Interviewer: What is the target, and where is its site?

Designer: It is an Ada metal-binding domain-containing protein from Pseudomonadota, possibly just one domain of it. The site spans helices, strands and loops, mixing nonpolar and charged side chains. All structures and binding changes here come from computation, not measurement.

Interviewer: The target sequence is: MDMGLDQDACWRAVVARDARFDGRFFTGVVSTGIYCRPVCPARTPKRENVVFHPTAAAAEASGLRACLRCRPETAPDFAGWRGET

The starting antibody Fv is: VH: DVQLQESGPSLVKPSQTLSLTCSVTGDSSTIVLWSWIRKFPGNRLEYMGYVNLLGGADYNPSLKSRISITRDTSKNQYYLDLNSVTTEDTATYYCANRTLRYWGQGTLVTVSA VL: DIVLTQSPATLSVTPGNSVSLSCRASQSVDRNLHWYQQKSHESPRLLIKYASQSMSGIPSRFSGSGSGTDFTLSINSVETEDFGMYFCQQDTEKLATFGGGTKLEIK

The two are predicted to dock like this:
């Protein structure tokens, strides 16, 4: 999907809910239209429904809305990542 | 960047099917959900539904089984079909991405005998 | 369905003055409330996402606040280019809904 994102590494991080990747990419679930943090506590989606984005802004521009459980859109963390939007 | 443009008839007779095309240019490869919105006379906006990259769609219950939103990714085109139209379907129709960041210019469709 | 009620329906203002536009949701939409401007013969333009996050290129005189059910769009020192329709929109569910709009017009 996005340049510089290793798709298999991102997927393994999502399955494991690997906190080392929190804030490094976002998981888009095409079937539900939601994007999440890799550590989101919600059920792991099917791989075929998933796309990965480097920033929350990129996920939103693609048409995905923020997950209400993991709140990937939080202003302090997004604002601090200006160069990644 | 991403640009969207609606095309189709400006006049449709009652009971016919309204069919519109959204053509997408620019960096459309990053968009995964596409939607249709309409604005009625009097400035009321209605979200009609969306289609995702996998072909799944969700529709406004008020449109029930009259609506179909589909895609042809090889042409970068998305389609609206609204069956059995009445004069109450007269509106300006917009295509947009799901989060409504990118909008087409809008096309006025009048339903009249 | 979540109903968004915008008030006032019409707001007349002299350029240079400040205004606030209200959007109230029939149930909590958390921070998933977005603001759009639509000028005559143009498509809607996203101004503020997630209640308070300004989009790139939006003049700093526009700001948003609120969460839950009560939201405000503030315009400090209205300019003549600001006249038009303003809509709130929520997307806490799979289908978005819009408020009825506020028309901002010259006094």
């Amino acid at each position: 999907m996005d340049m510089g994102l290793d798709q298999d590494a991102c997927w393994r991080a999502v399955v494991a809910r690997d906190a080392r990747f929190d804030g490094r990419f976002f998981t888009g679930v095409v079937s539900t239209g939601i994007y999440c943090r890799p550590v989101c506590p919600a059920r792991t989606p099917k791989r075929e429904n998933v796309v990965f984005h480097p920033t929350a802004a990129a996920a939103e521009a693609s048409g995905l809305r923020a997950c209400l459980r993991c709140r990937p859109e939080t202003a302090p963390d997004f604002a601090g990542w200006r160069g990644e939007t | 960047d991403v640009q969207l443009q609606e095309s189709g008839p400006s006049l449709v007779k009652p009971s016919q099917t309204l069919s519109l095309t959204c053509s997408v240019t620019g960096d459309s490869s990053t968009i995964v959900l596409w939607s249709w919105i309409r604005k009625f006379p009097g400035n009321r906006l209605e979200y009609m539904g969306y289609v995702n990259l996998l072909g799944g769609a969700d529709y406004n219950p008020s449109l029930k089984s009259r609506i179909s939103i589909t895609r042809d990714t090889s042409k970068n085109q998305y389609y609206l079909d609204l069956n059995s139209v009445t004069t109450e379907d007269t509106a300006t129709y917009y295509c947009a991405n799901r989060t409504l960041r990118y909008w087409g210019q809008g096309t006025l469709v009048t339903v009249s005998a | 369905d979540i109903v968004l009620t915008q008030s006032p329906a019409t707001l007349s203002v002299t350029p240079g003055n400040s205004v606030s536009l209200s959007c109230r949701a029939s149930q909590s939409v958390d921070r998933n409330l977005h603001w759009y401007q639509q000028k005559s013969h143009e498509s809607p333009r996203l101004l503020i996402k997630y209640a308070s996050q300004s989009m790139s290129g939006i003049p700093s005189r526009f700001s948003g606040s609120g969460s839950g059910t009560d939201f405000t769009l503030s315009i400090n020192s209205v300019e003549t280019e600001d006249f038009g329709m303003y809509f709130c929109q929520q997307d806490t569910e799979k289908l978005a809904t819009f408020g009825g709009g506020t028309k901002l017009e010259i006094k």

How are residues labelled?

Designer: H: and L: mark the binder's heavy and light chains, numbered sequentially rather than by an antibody scheme. Unprefixed residues are the target's.

Interviewer: In the first round, does H:p.Asn52Leu retain less affinity than the starting design?

Designer: Yes, far less is predicted. H:Asn52, in CDR-H2, rests against Val30. Leucine might seem a natural partner for valine, but the variant has no reliable pose, so the cause is unclear.

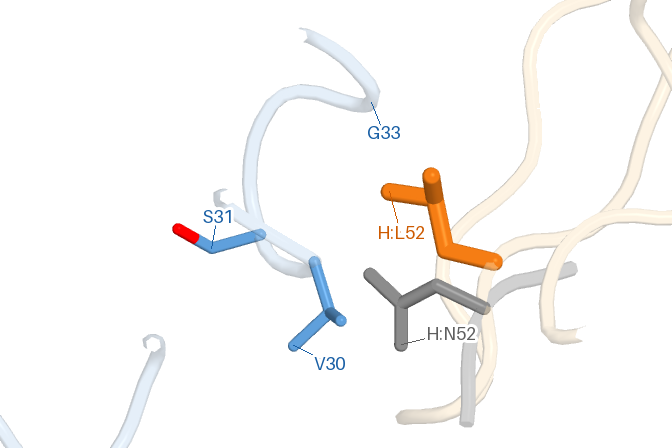
H:p.Asn52Leu near Val30, Ser31 and Gly33, with the old side chain gray, the new one orange and target residues blue. These views use one predicted model apiece and draw its polar contacts as dashes; the text goes by what most predictions agree on, which may be fewer bonds.

Interviewer: What happens to binding with H:p.Arg98Ile?

Designer: It is predicted to deteriorate sharply. H:Arg98, in CDR-H3, lies against Gly63, close to the similarly charged Arg65. Isoleucine removes that repulsion, yet no convincing complex emerges; perhaps its branched shape fits badly.

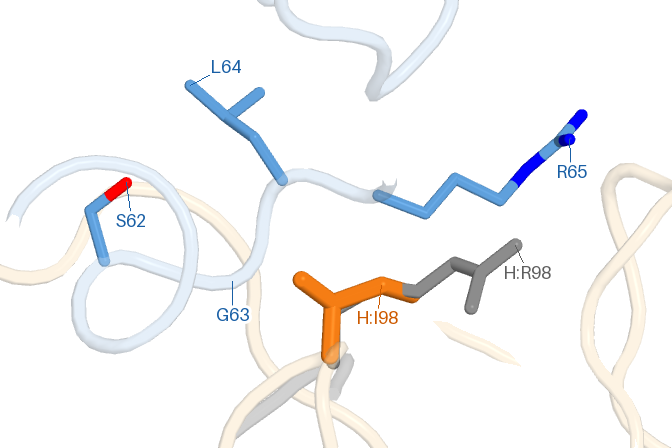
H:p.Arg98Ile laid onto the earlier pose, near Gly63 and Arg65.

Interviewer: Is L:p.Tyr50Arg a gain, a loss or neutral?

Designer: About neutral, by prediction. In CDR-L2, tyrosine contacts Glu60, Ala66 and Glu73 and hydrogen-bonds to the Ala66 backbone. Arginine instead forms a salt bridge with Glu73 but approaches positive Arg71. These changes may cancel, and tyrosine stays.

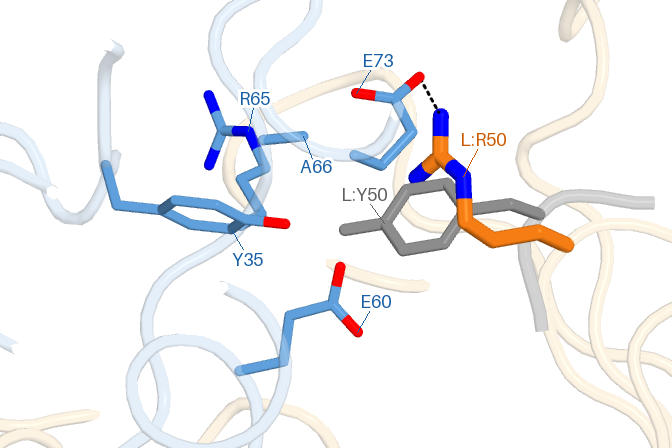
L:p.Tyr50Arg near Glu60, Ala66 and Glu73.

Interviewer: Do H:p.Arg98Thr and L:p.Lys49Tyr make the binder less effective?

Designer: Yes, much less, the prediction says. Threonine replaces the arginine beside Gly63, while tyrosine cannot reproduce the salt bridge from framework L:Lys49 to Glu60. The pose becomes uncertain, and either mutation could be responsible.

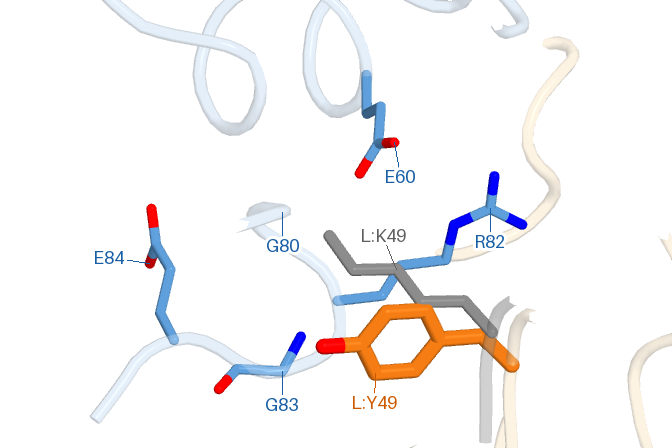
L:p.Lys49Tyr near Glu60 and Arg82.

Interviewer: Is binding gained or reduced with H:p.Val32Leu and L:p.Thr92Arg?

Designer: Gained, as modelled. In CDR-H1, leucine keeps the backbone hydrogen bond to Ser62 and reaches Val51 in place of Val30 and Leu64. In CDR-L3, arginine keeps the backbone bond to Arg65 and adds contact with Leu68. Longer side chains may cover nonpolar surface better, offsetting a lost salt bridge between L:Asp30 and Arg71. Neither earns sole credit, and both enter the working design.

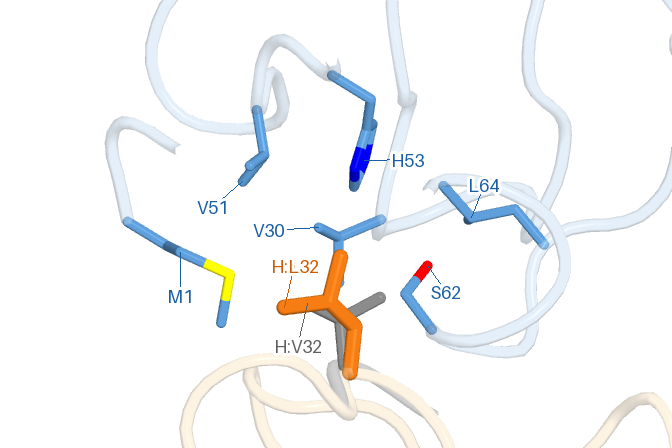
H:p.Val32Leu near Val30, Val51, Ser62 and Leu64.

Interviewer: Does H:p.Thr30Lys retain less affinity than that working design?

Designer: No, predicted affinity is about the same. Both residues only graze Ser62 from CDR-H1, so the added charge probably has little to act on. Threonine stays.

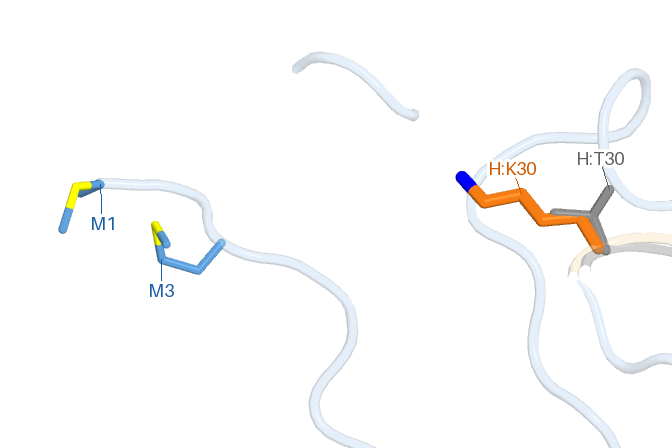
H:p.Thr30Lys near Met1 and Met3.

Interviewer: What happens with H:p.Leu32Met and L:p.Tyr50Arg?

Designer: Computed binding falls steeply, with no dependable pose. Flexible methionine replaces the leucine against Val51 and Ser62, and the tyrosine against Ala66 and Glu73 goes too. The light-chain mutation was neutral earlier, which casts suspicion on methionine, but the combination could be at fault.

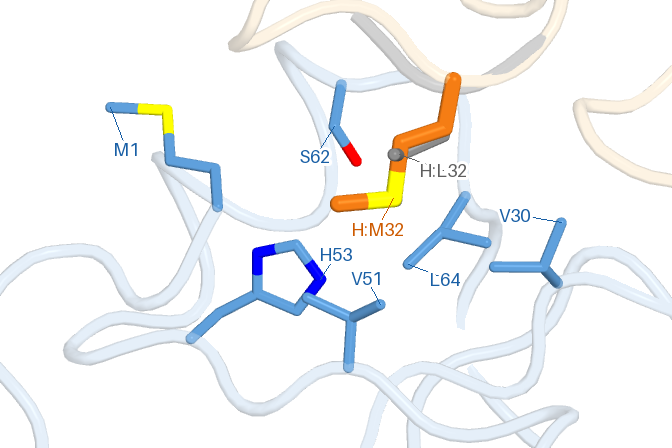
H:p.Leu32Met near Val30, Val51 and Ser62.

Interviewer: How would you label H:p.Leu32Glu with H:p.Arg98Ala?

Designer: A large predicted loss. Glutamate brings charge beside nonpolar Val51, which could be costly, while alanine removes the arginine lying along Gly63 and Arg65. The variant cannot be placed with confidence, and the two effects cannot be separated.

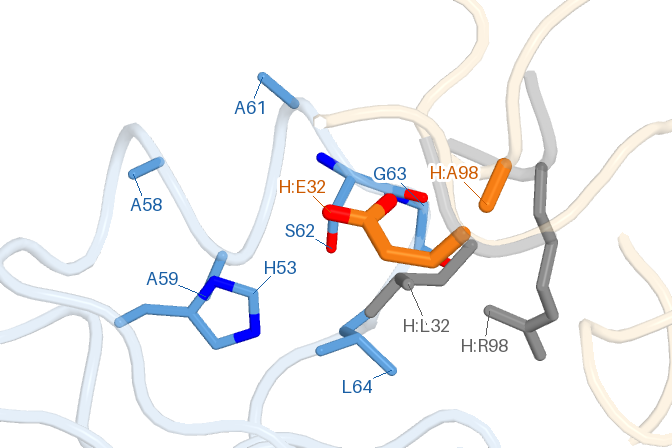
H:p.Leu32Glu and H:p.Arg98Ala laid onto the earlier pose, near His53, Ser62 and Gly63.

Interviewer: Does H:p.Arg98Gly make the binder less effective?

Designer: No, it is predicted to be more effective, and joins the working design. Glycine only brushes Gly63 and removes the charge beside Arg65. H:Leu32 gains Val30 and Leu64, and H:Arg101 meets Glu60, though H:Leu33 loses Gly63 and Leu64. Isoleucine also removed the charge and fared badly, so I infer that glycine's smallness or backbone freedom matters.

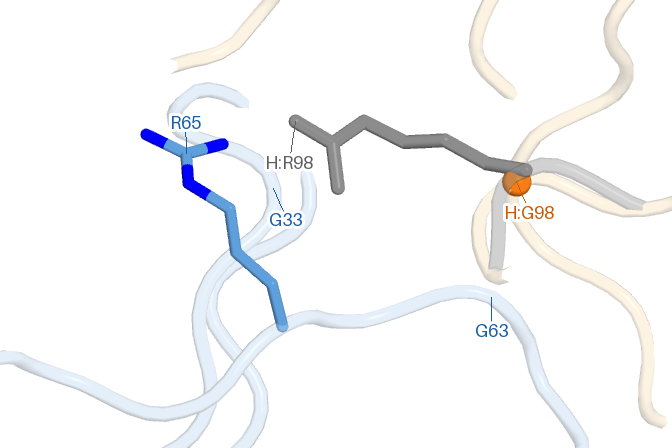
H:p.Arg98Gly near Gly33, Gly63 and Arg65.

Interviewer: Is binding gained or reduced with H:p.Leu54Tyr and L:p.Asp91Glu?

Designer: Greatly reduced, in the prediction. H:Leu54 in CDR-H2 lies against Val30 and Ser31, and L:Asp91 in CDR-L3 against Arg65. Both replacements are larger and might crowd those spots, but without a trustworthy pose that is conjecture.

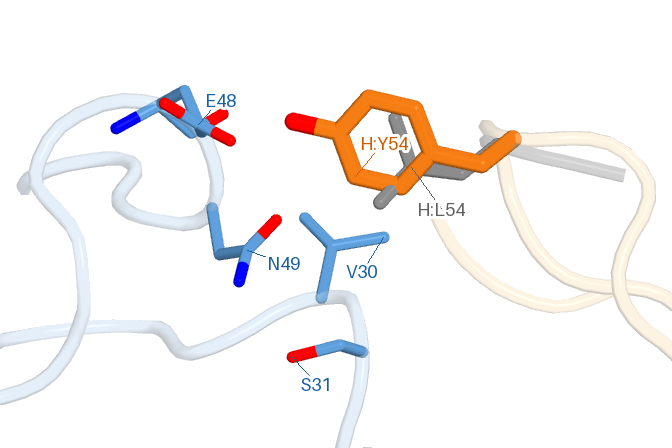
H:p.Leu54Tyr laid onto the earlier pose, near Val30, Ser31 and Asn49.

Interviewer: Do H:p.Thr99Tyr and L:p.Asn32Thr retain less affinity?

Designer: Yes, less is expected. In CDR-H3, tyrosine keeps contact with Gly63 and Leu64 but trades a hydrogen bond to the Glu60 backbone for one to Arg65. In CDR-L1, threonine loses asparagine's hydrogen bond to Arg71 and just skims Leu68. The new bond apparently fails to compensate, though either mutation may drive the loss.

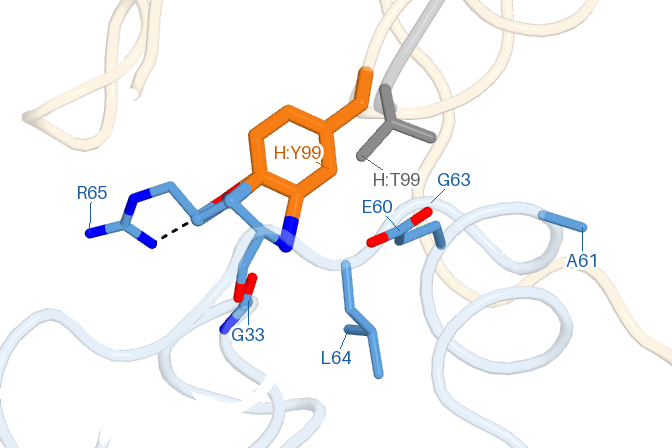
H:p.Thr99Tyr near Glu60, Gly63, Leu64 and Arg65.

Interviewer: What happens with H:p.Leu32Gln?

Designer: Modelled binding deteriorates badly. Glutamine keeps Val30, Val51 and the Ser62 backbone bond, and even hydrogen-bonds to His53. But it loses Leu64, and H:Arg101 loses its salt bridge to Glu60. A polar amide probably suits this largely nonpolar patch poorly, despite the extra bond.

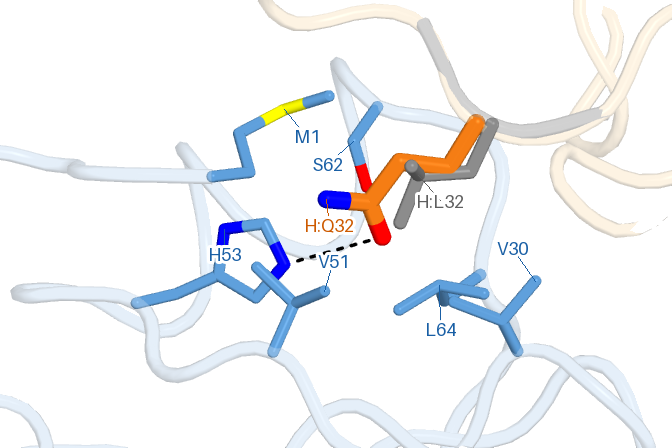
H:p.Leu32Gln near Val30, Val51, His53 and Leu64.

Interviewer: Gain, loss or neutral for H:p.Leu53Tyr with H:p.Thr99Glu?

Designer: A heavy computed loss, with no settled pose. Bulky tyrosine replaces a CDR-H2 leucine that only grazes Val30. Glutamate replaces the threonine bonded to the Glu60 backbone, and might repel that acidic residue. Neither mutation is isolated.

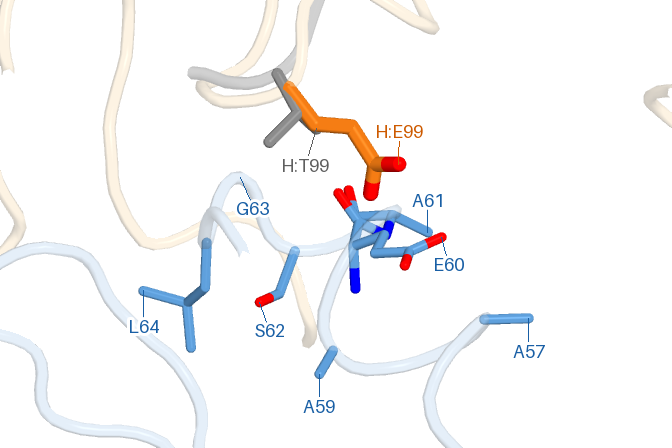
H:p.Thr99Glu laid onto the earlier pose, near Glu60, Gly63 and Leu64.

Interviewer: Do H:p.Tyr102Glu and L:p.Tyr50Asp make the binder less effective?

Designer: Yes, far less by prediction. In CDR-H3, H:Tyr102 rests on Ala61, whereas glutamate finds no lasting contact. Aspartate gives up Ala66 and Glu73 and puts negative charge near Glu60. H:Asn97 also loses its bond to the Ala61 backbone. Acids seem ill suited to this already acidic area, though the blame cannot be divided.

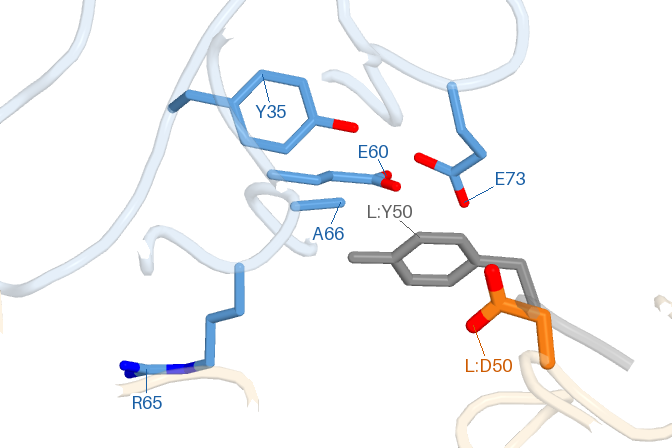
L:p.Tyr50Asp near Glu60, Ala66 and Glu73.

Interviewer: Is binding gained or reduced with H:p.Ser29Glu?

Designer: Neither; the prediction is essentially unchanged. Both residues sit at the fringe of the interface in CDR-H1, scarcely reaching Met1. The salt bridge from H:Arg101 to Glu60 disappears without evident cost. Serine stays.

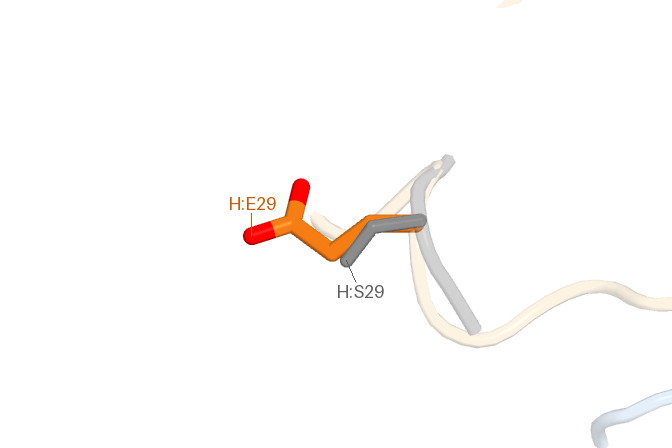
H:p.Ser29Glu, with no target residue close enough to be drawn.

Interviewer: Do H:p.Ser29Met and H:p.Leu53Arg retain less affinity?

Designer: Yes, much less is predicted, and the pose is unresolved. The original residues only skim Met1 and Val30, respectively, so lost contacts don't explain it. A long, charged arginine may sit poorly by Val30, but it is not tested alone.

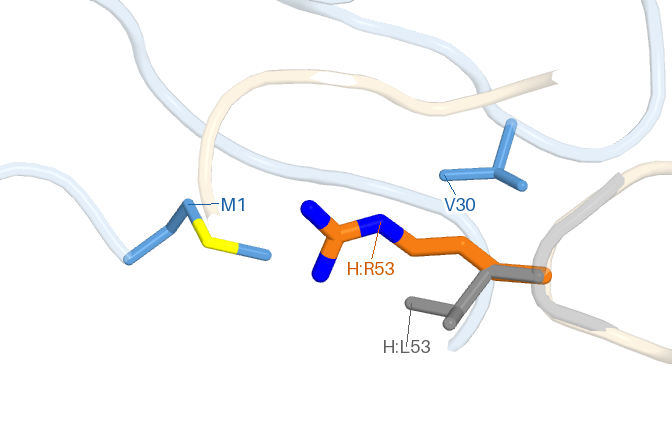
H:p.Leu53Arg laid onto the earlier pose, near Met1 and Val30.

Interviewer: What happens with H:p.Leu33Ile and H:p.Leu53Ile?

Designer: Binding is predicted to improve, and both are kept. In CDR-H1, H:Ile33 swaps firm contact with Gly33 for light touches across Val30, Gly33 and Ser62 to Leu64. H:Ile53 settles against Val30, which leucine only grazed. H:Leu54 shifts from Ser31 to Asn49, and L:Asp30 meets Leu68. Moving the branch point may refine the fit while keeping the chemistry, but the credit belongs to the pair.

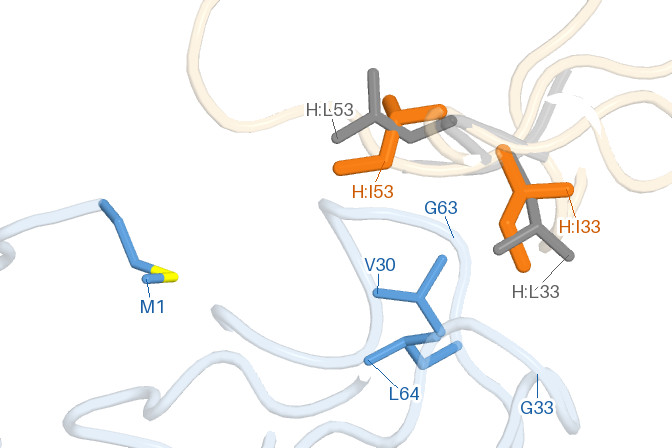
H:p.Leu33Ile and H:p.Leu53Ile near Val30, Gly33, Gly63 and Leu64.

Interviewer: Which design is best overall?

Designer: That one, carrying H:p.Val32Leu, H:p.Leu33Ile, H:p.Leu53Ile, H:p.Arg98Gly and L:p.Thr92Arg. It is predicted to bind far better than the start, with a confidently modelled interface.

Its sequence is: VH: DVQLQESGPSLVKPSQTLSLTCSVTGDSSTILIWSWIRKFPGNRLEYMGYVNILGGADYNPSLKSRISITRDTSKNQYYLDLNSVTTEDTATYYCANGTLRYWGQGTLVTVSA VL: DIVLTQSPATLSVTPGNSVSLSCRASQSVDRNLHWYQQKSHESPRLLIKYASQSMSGIPSRFSGSGSGTDFTLSINSVETEDFGMYFCQQDREKLATFGGGTKLEIK

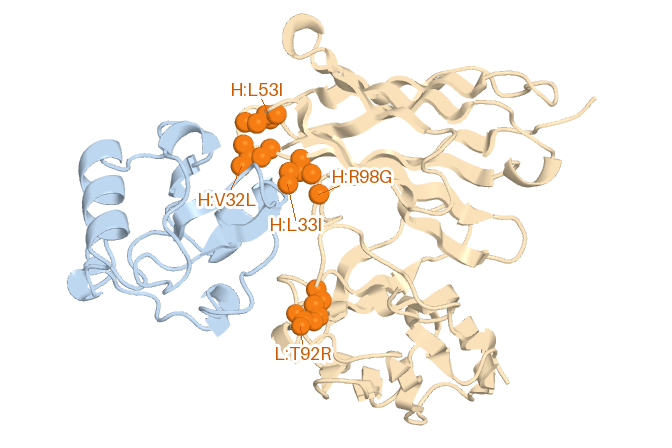
The final complex, with the target pale blue, the binder pale orange and side chains differing from the start as orange spheres.

Interviewer: What does this target want from a binder?

Designer: The predictions favor aliphatic side chains on its nonpolar patch: H:Leu32 against Val51 and Leu64, with a backbone bond to Ser62, and H:Ile53 and H:Leu54 beside H:Asn52 at Val30. In CDR-H3 they favor H:Gly98, with small polar H:Asn97 and H:Thr99 bonding to the backbones of Ala61 and Glu60. Positive L:Lys49 and H:Arg101 pair with Glu60, though the latter bridge appears dispensable. Aromatic H:Tyr102 and L:Tyr50 cover Ala61 and Ala66, while L:Asp91 meets Arg65 and L:Arg92 reaches Leu68.

They disfavor glutamine in place of H:Leu32, leucine in place of H:Asn52 and isoleucine in place of H:Gly98. On evidence from paired mutations only, they also argue against acids near Glu60 and bulkier residues beside Val30. Adding charge at the fringe brings no predicted benefit.